# Tuning a nanobody against the iron-containing alcohol dehydrogenase of Moraxella atlantae

The surface this nanobody covers on the iron-containing alcohol dehydrogenase of Moraxella atlantae is built mostly from helices and loops, with a mix of hydrophobic, charged and glycine residues. All structures and outcomes here come from computation, and none has been checked at the bench.

Target sequence: MSVIKSITSPMKFLIQANLLSQLGEYLKPYGKAGLLVCDPFILQKVQQDTEATFKEHNIQAVFSKFSGETTDDEINRLRAIMDDNNAEFVVGLGGGKTLDTAKAVAYYQKVPVIIIRCRKTTDFRRWI

Starting nanobody: QVQLVESGGGLVQAGGSLRLSCAASGSIFSIDVMGWYRQAPGKERELVAAILTDDGDTYYADSVKGRFTISRDNAKNTVYLQMNSLKPEDTAVYYCAAGSDFGDYDYWGQGTQVTVSS

Modelled complex:
Amino acid sequence: MSVIKSITSPMKFLIQANLLSQLGEYLKPYGKAGLLVCDPFILQKVQQDTEATFKEHNIQAVFSKFSGETTDDEINRLRAIMDDNNAEFVVGLGGGKTLDTAKAVAYYQKVPVIIIRCRKTTDFRRWI
Amino acid sequence: QVQLVESGGGLVQAGGSLRLSCAASGSIFSIDVMGWYRQAPGKERELVAAILTDDGDTYYADSVKGRFTISRDNAKNTVYLQMNSLKPEDTAVYYCAAGSDFGDYDYWGQGTQVTVSS
């Protein structure tokens, strides 16, 4: 398992910087199916754009909402989803617990992981 | 440390309403998101609604959109969940949660039972 990319960005800048639309291109060499482990708040904001780029590159994206705690039960639930869908990589979208869970799942499944840390508004709103 | 104190749960008839409250105290400067999770017996924990403490942006689970409203009283550091048009499937223990980052809900209330009878 290895982290192939690690990005930290405010949620709004992540969408505006067109980073998610490029994600399918970067993931294409790693497989045709991936699991996205997402905080539900972020997923609601970015799912459409993420699905569009994966569809453009013929990648089957399986989205799963992070439950809020990194537990053995949560990790095992996500591993089962990977097995059921033959996922070949993991993408973590969210805060620290979401990302730690994505890393753990990828470690046990022996697949690569992409880490995208989304910050609330601390990078945009607090600086104003 | 942050303490979260929930109130407002109970038994209600289907179609009825309840309002949950969650008061936050302690080291609240680090709290960027507050929200409500729920868990029914034998089911996965589900984020029901969340609100950002700076600009008030919100999240609602699809199952509660249009029926539930989350709001925050900045002066009291209290988050409310107004639950209208309640259904038996809304029966669960509701947990207030707070954190410094998306998915980083480090602080949790003790939970309050909501039971919706048909």

Numbering runs sequentially along each chain, not by an antibody scheme. Each variant is built on the best design so far, the incumbent, and every swap is in the binder.

## 1. Thr58 to Phe and Tyr59 to Arg

With these swaps, interaction with the target is predicted to be strongly disfavoured. In CDR2 of the starting design, Tyr59 rests against the target's Pro40, Phe41 and Gln44, while Thr58 only grazes that helix. The variant has no reliable modelled placement, so its contacts are unknown. Losing the aromatic packing is a plausible cause, but the swaps cannot be separated.

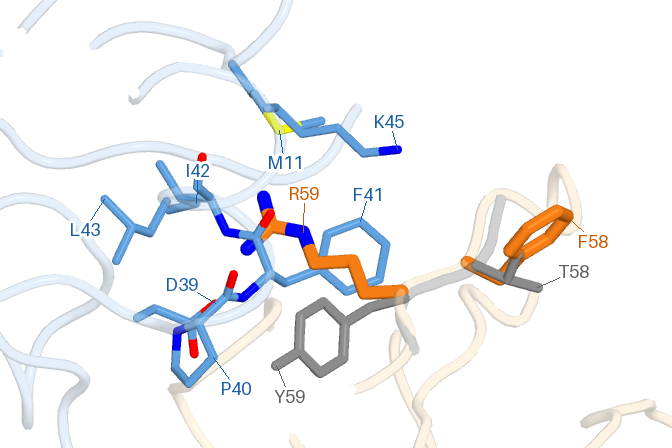
Thr58 to Phe and Tyr59 to Arg overlaid on the earlier pose, with old side chains gray, new ones orange and target residues, including Pro40 and Phe41, blue. In every panel, a dashed line is a polar contact in that particular model; the text counts only contacts that most of the models share.

## 2. Asp101 to Glu and Phe102 to Pro

Following these CDR3 swaps, the modelled complex is more stable, and both enter the incumbent. Glu101 keeps the salt bridge to the target's Arg117 and, being longer, also reaches Gly95 and hydrogen bonds to the Gly96 backbone. Pro102 covers less of the target than Phe did, but still meets Phe41 and Ile42 and keeps the backbone bond to Gly95.

Nearby, binder Gly103 gains hydrogen bonds to target Lys97 and Thr98, while binder Asp104 loses its bonds to the target backbone. Extra reach and a stiffer loop could both contribute.

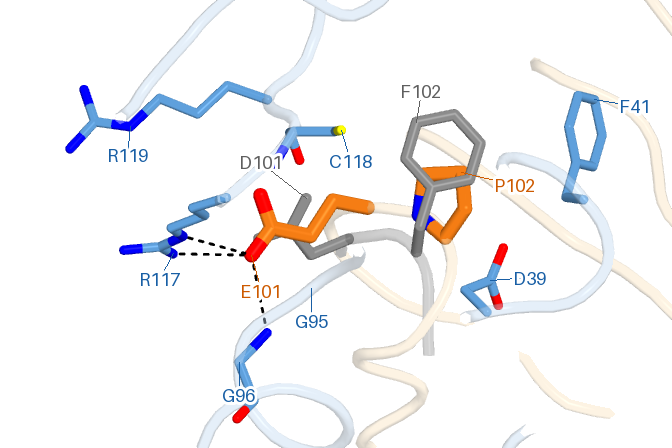
Asp101 to Glu and Phe102 to Pro beside target Phe41, Gly95, Gly96 and Arg117.

## 3. Asp55 to Gly and Gly103 to Arg

Computed against the incumbent, this pair is strongly negative for binding. Asp55 forms a salt bridge with the target's Lys12, and the Gly103 backbone bonds to the target's Asp39, Lys97 and Thr98. No dependable pose emerges for the variant. Arginine may not fit where the backbones approach so closely, though the lost acid could also matter.

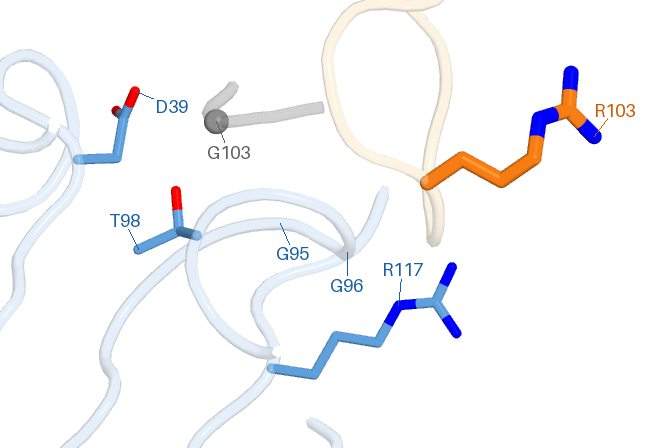
Gly103 to Arg overlaid on the earlier pose, near target Asp39, Thr98 and Arg117.

## 4. Leu52 to Lys and Asp57 to Tyr

This variant is expected to bind far less avidly than the incumbent. Lys52 lies against the target's Phe41, as Leu did. Tyr57 packs against target Phe41 and Lys45 and hydrogen bonds to Gln44, but gives up Asp57's salt bridge to Lys45. The new contacts apparently cannot make up for removing an acid and adding a positive charge near a target lysine.

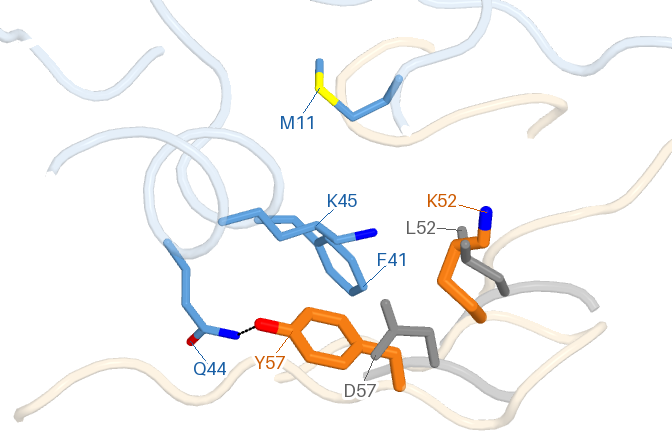
Leu52 to Lys and Asp57 to Tyr with target Phe41, Gln44 and Lys45.

## 5. Ile51 to Val and Ser100 to Ala

After these swaps, the target is predicted to be bound about as well as by the incumbent, so neither is kept. Position 51 only brushes the target's Phe41 with either side chain, and position 100 makes no lasting contact before or after. Conservative changes at the margins seem to matter little.

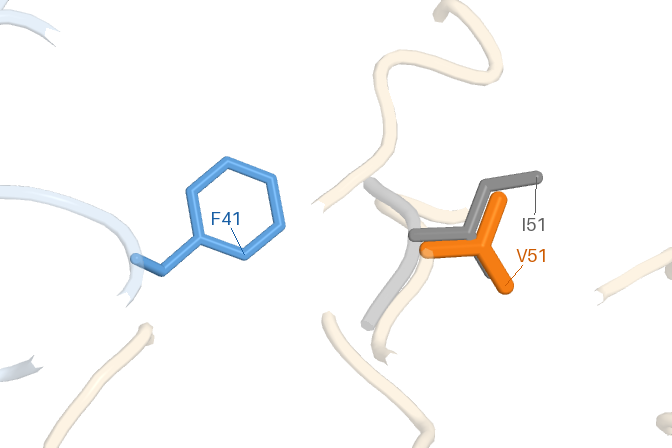
Ile51 to Val near target Phe41.

## 6. Leu52 to Gly

Under this variant, interaction with the target is predicted to be favoured, and Gly52 joins Glu101 and Pro102 in the incumbent. Leucine's packing against the target's Phe41 largely disappears, and binder Pro102 also leaves that ring. In exchange, CDR1 engages further: Val33 meets target Phe41 and Thr121, and Asp32 hydrogen bonds to the Thr121 backbone.

Framework contacts with target Gly68 and Arg77 are lost too. A reasonable reading is that removing bulk lets the Thr121 loop settle closer to the binder, which outweighs these losses.

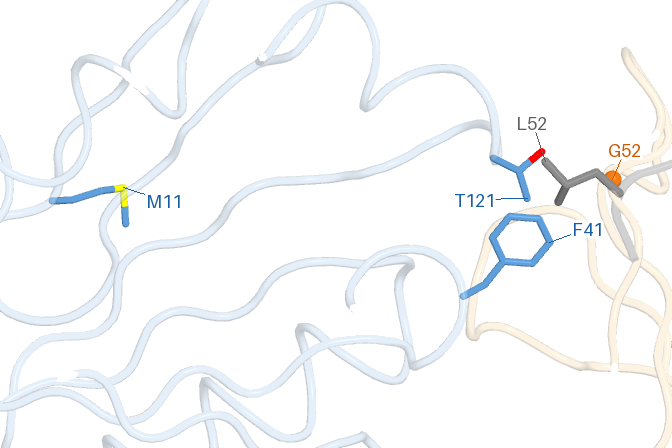
Leu52 to Gly with target Met11, Phe41 and Thr121.

## 7. Thr53 to Ile

Following this swap, the modelled complex is about equally stable, and the incumbent stands. Neither side chain makes a persistent contact with the target, which probably explains the indifference.

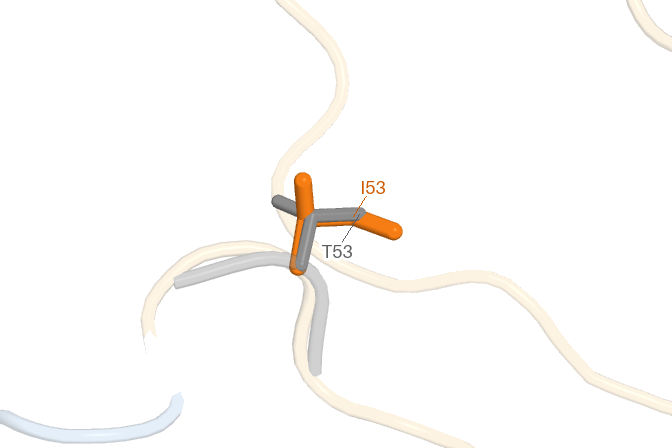
Thr53 to Ile, with no target residue near enough to draw.

## 8. Asp57 to Thr and Pro102 to Phe

Relative to the incumbent, the computed effect on binding is strongly negative. Asp57 now pairs with both Lys45 and Arg125 of the target, whereas Thr merely leans on Lys45. Pro102 now nestles among target Asp39, Ile42, Cys118, Lys120 and Thr121, while Phe meets Met11, Phe41 and Ile42. Either change could account for the drop.

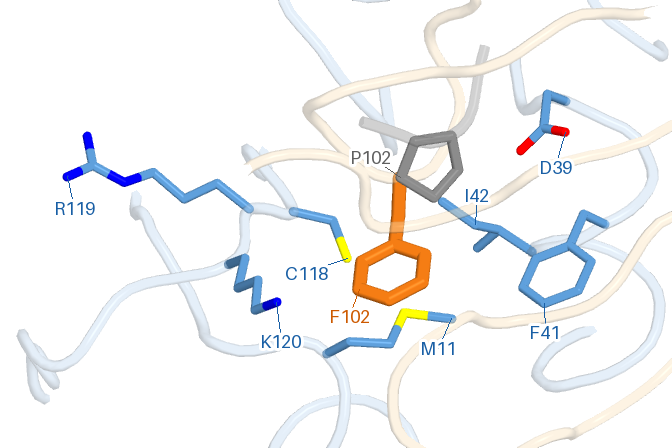
Pro102 to Phe among target Met11, Phe41, Ile42 and Cys118.

## 9. Pro102 to Phe

This single swap is expected to make the nanobody bind far less avidly than the incumbent, so it does harm without any change at 57. The backbone bond to the target's Gly95 survives, but binder Asp32 and Val33 lose target Thr121, and binder Asp55 loses Thr122. The larger ring seems to disturb the fit of that whole target loop.

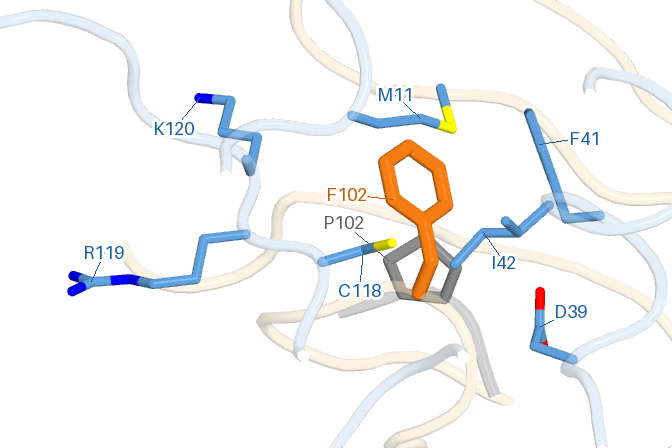
Pro102 to Phe with target Met11, Asp39, Phe41, Ile42 and Lys120.

## 10. Ile51 to Gly and Pro102 to Ile

After these swaps, the target is predicted to be bound far worse than by the incumbent. Ile102 touches the target's Met11, Phe41, Ile42 and Lys120 but lacks proline's contacts with Asp39, Cys118 and Thr121. CDR1 again lets go of Thr121. Position 51 stays peripheral, although glycine there might loosen the nanobody's own fold, so the blame cannot be assigned.

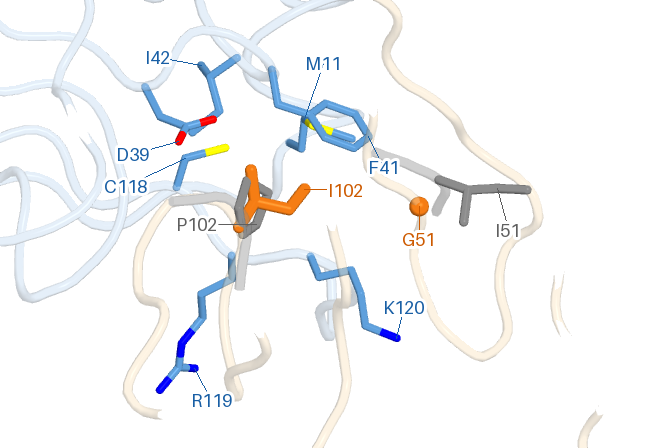
Ile51 to Gly and Pro102 to Ile with target Met11, Phe41, Ile42 and Lys120.

## 11. Pro102 to Glu

With this swap, the modelled interaction is strongly disfavoured. Glu keeps the backbone bond to the target's Gly95 and lies along Cys118 and Arg119, but its carboxylate ends up near target Asp123. Binder Asp54 also loses its salt bridge to target Lys120, and CDR1 releases Thr121. Charge repulsion probably adds to the cost of losing proline's shape.

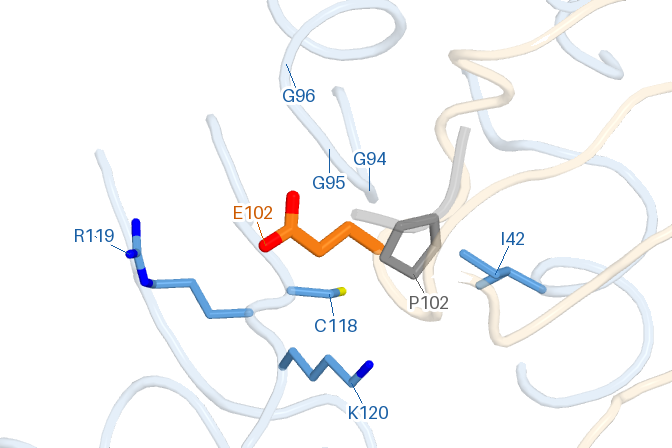
Pro102 to Glu beside target Gly95, Cys118, Arg119 and Lys120.

## 12. Asp57 to Ser and Pro102 to Ile

Following this pair, the predicted complex is much less stable. Ile102 looks well connected, reaching the target's Phe124 and adding a backbone bond to Arg119. However, Ser57 trades the salt bridges to target Lys45 and Arg125 for contact with Phe41 and Thr121, and binder Gly103 loses its bond to target Asp39. A well-packed residue can evidently come with a poorer interface overall.

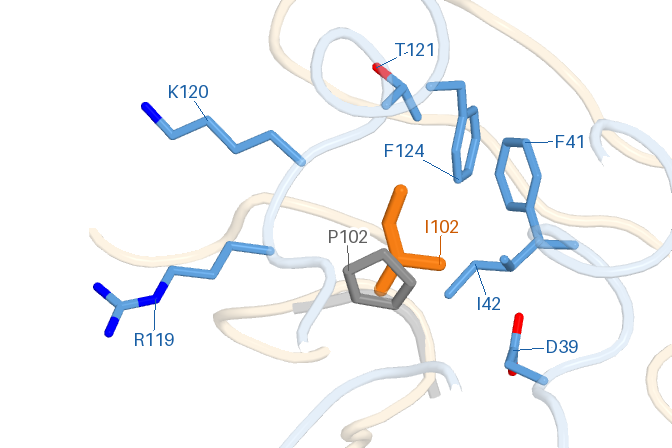
Pro102 to Ile with target Phe41, Ile42, Arg119, Thr121 and Phe124.

## 13. Tyr59 to Leu

Computed against the incumbent, this swap is strongly negative for binding. Leu touches the same target residues as Tyr (Pro40, Phe41 and Gln44), so its partners alone do not explain the result. Around it, some contacts are gained, but binder Leu47 leaves Pro40 and binder Asp57 loses target Arg125. The broad ring may hold this region in a way that a branched side chain cannot.

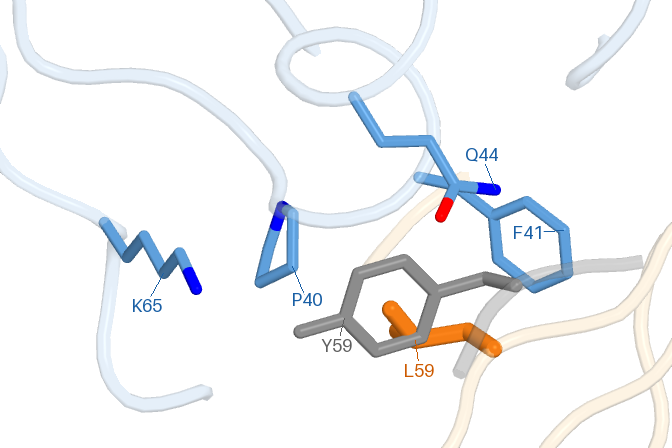
Tyr59 to Leu against target Pro40, Phe41 and Gln44.

## 14. Asp57 to Leu

The Leu57 variant is expected to bind far less avidly than the incumbent. Its placement on the target is too uncertain to describe. Leucine resembles aspartate in shape but cannot form the salt bridges to the target's Lys45 and Arg125, which suggests that charge is what matters here.

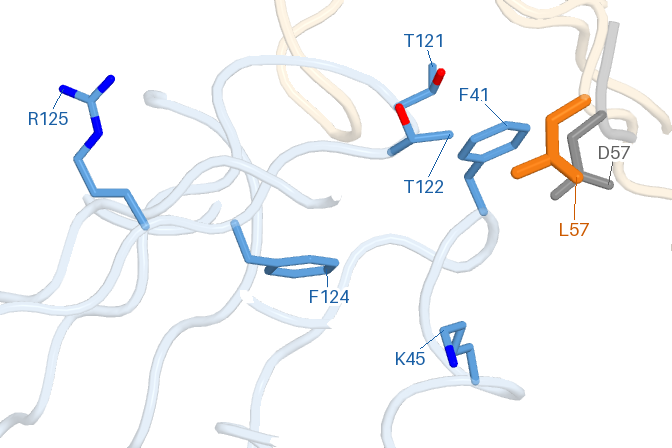
Asp57 to Leu near target Phe41, Lys45 and Arg125.

## 15. Glu101 to Met

After this swap, the target is predicted to be bound worse than by the incumbent. Glu101 bridges to the target's Arg117 and Arg119 and hydrogen bonds to the Gly96 backbone, whereas Met only packs against Gly95 and Cys118. The pose shifts, bringing binder Pro102 onto target Phe41 and Trp127, which may partly offset the lost polar contacts.

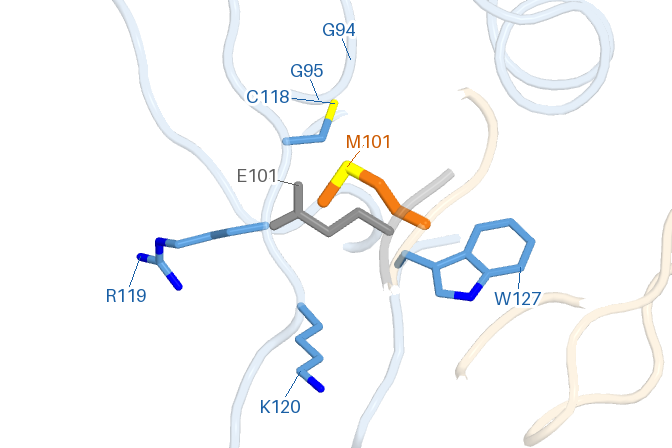
Glu101 to Met, with the old binder overlaid on the new pose, near target Gly95, Cys118, Arg119 and Trp127.

## 16. Asp57 to Ser

Under this variant, interaction with the target is predicted to be disfavoured. The salt bridges to the target's Lys45 and Arg125 vanish, leaving only glancing contact with Phe41, Thr121 and Arg125. The penalty is milder than with leucine, perhaps because a small polar group is easier to accommodate between charged residues.

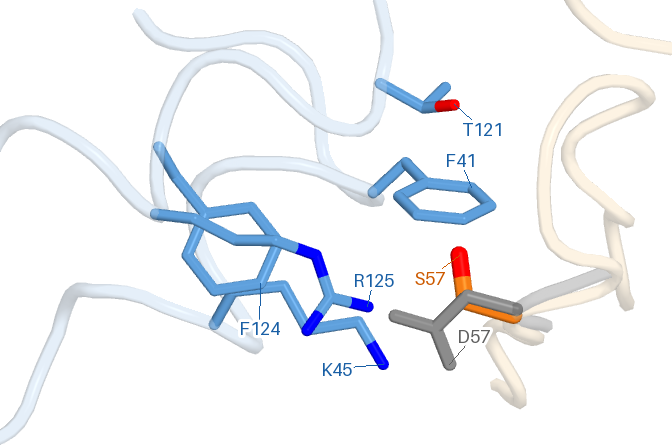
Asp57 to Ser with target Phe41, Lys45, Thr121 and Arg125.

## 17. Asp54 to Asn and Asp55 to Lys

Following these swaps, the modelled complex is less stable. In the incumbent, Asp54 pairs with the target's Lys120, while Asp55 pairs with Arg125 and rests on Thr122. Asn54 and Lys55 merely skim target Thr122 and Asp123, respectively. Lost charge pairing is the likely cause, though each swap's share is unknown.

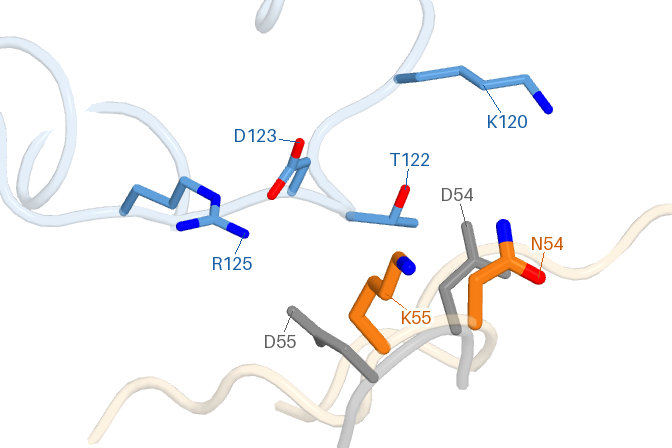
Asp54 to Asn and Asp55 to Lys near target Lys120, Thr122, Asp123 and Arg125.

## 18. Glu101 to Gln

Compared with the incumbent, the computed outcome is strongly negative for binding. Gln still touches the target's Gly95 and finds a hydrogen bond to the Cys118 backbone, but the Gly96 bond and the salt bridges to Arg117 and Arg119 are gone. Since Gln is nearly the same size as Glu, this points to the charge. The contacts do not settle why it fares worse than Met.

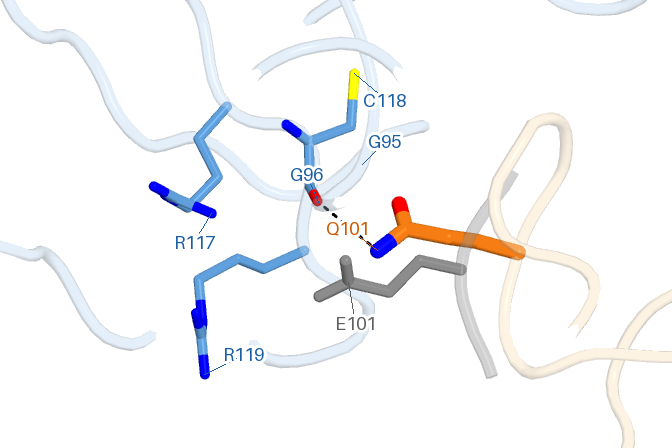
Glu101 to Gln with target Gly95, Gly96, Arg117, Cys118 and Arg119.

## The final design and what the target wants

The best design overall is variant 6, which carries Leu52 to Gly, Asp101 to Glu and Phe102 to Pro. It is predicted to bind better than the starting nanobody, with moderate confidence in the modelled interface.

Final sequence: QVQLVESGGGLVQAGGSLRLSCAASGSIFSIDVMGWYRQAPGKERELVAAIGTDDGDTYYADSVKGRFTISRDNAKNTVYLQMNSLKPEDTAVYYCAAGSEPGDYDYWGQGTQVTVSS

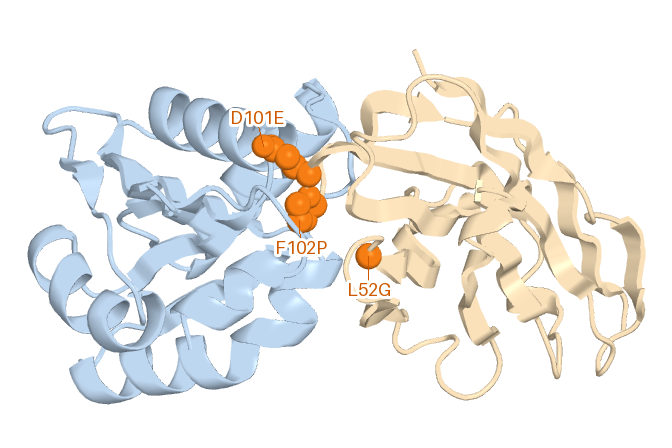
The whole final complex, with the target pale blue, the binder pale orange and the side chains changed from the start as orange spheres.

The predictions favour acids facing the target's basic residues. Single swaps support binder Glu101 against Arg117 and Arg119, and binder Asp57 against Lys45 and Arg125. Binder Asp54 and Asp55, facing Lys120 and Arg125, appear to help too, though they are only changed in double swaps.

For shape, the predictions favour a compact proline at binder position 102, the aromatic Tyr59 over the target's Pro40 and Phe41, and glycine at 52, which seems to make room for CDR1 to meet target Thr121. Binder Gly103 is probably worth keeping for its close backbone approach, although no variant isolates it. Modest changes at binder positions 51, 53 and 100 make little predicted difference.

The changes to avoid, on this evidence, are neutralising the interface acids, adding positive charge to CDR2, trading the Tyr59 ring for leucine, and placing a larger or acidic side chain at 102.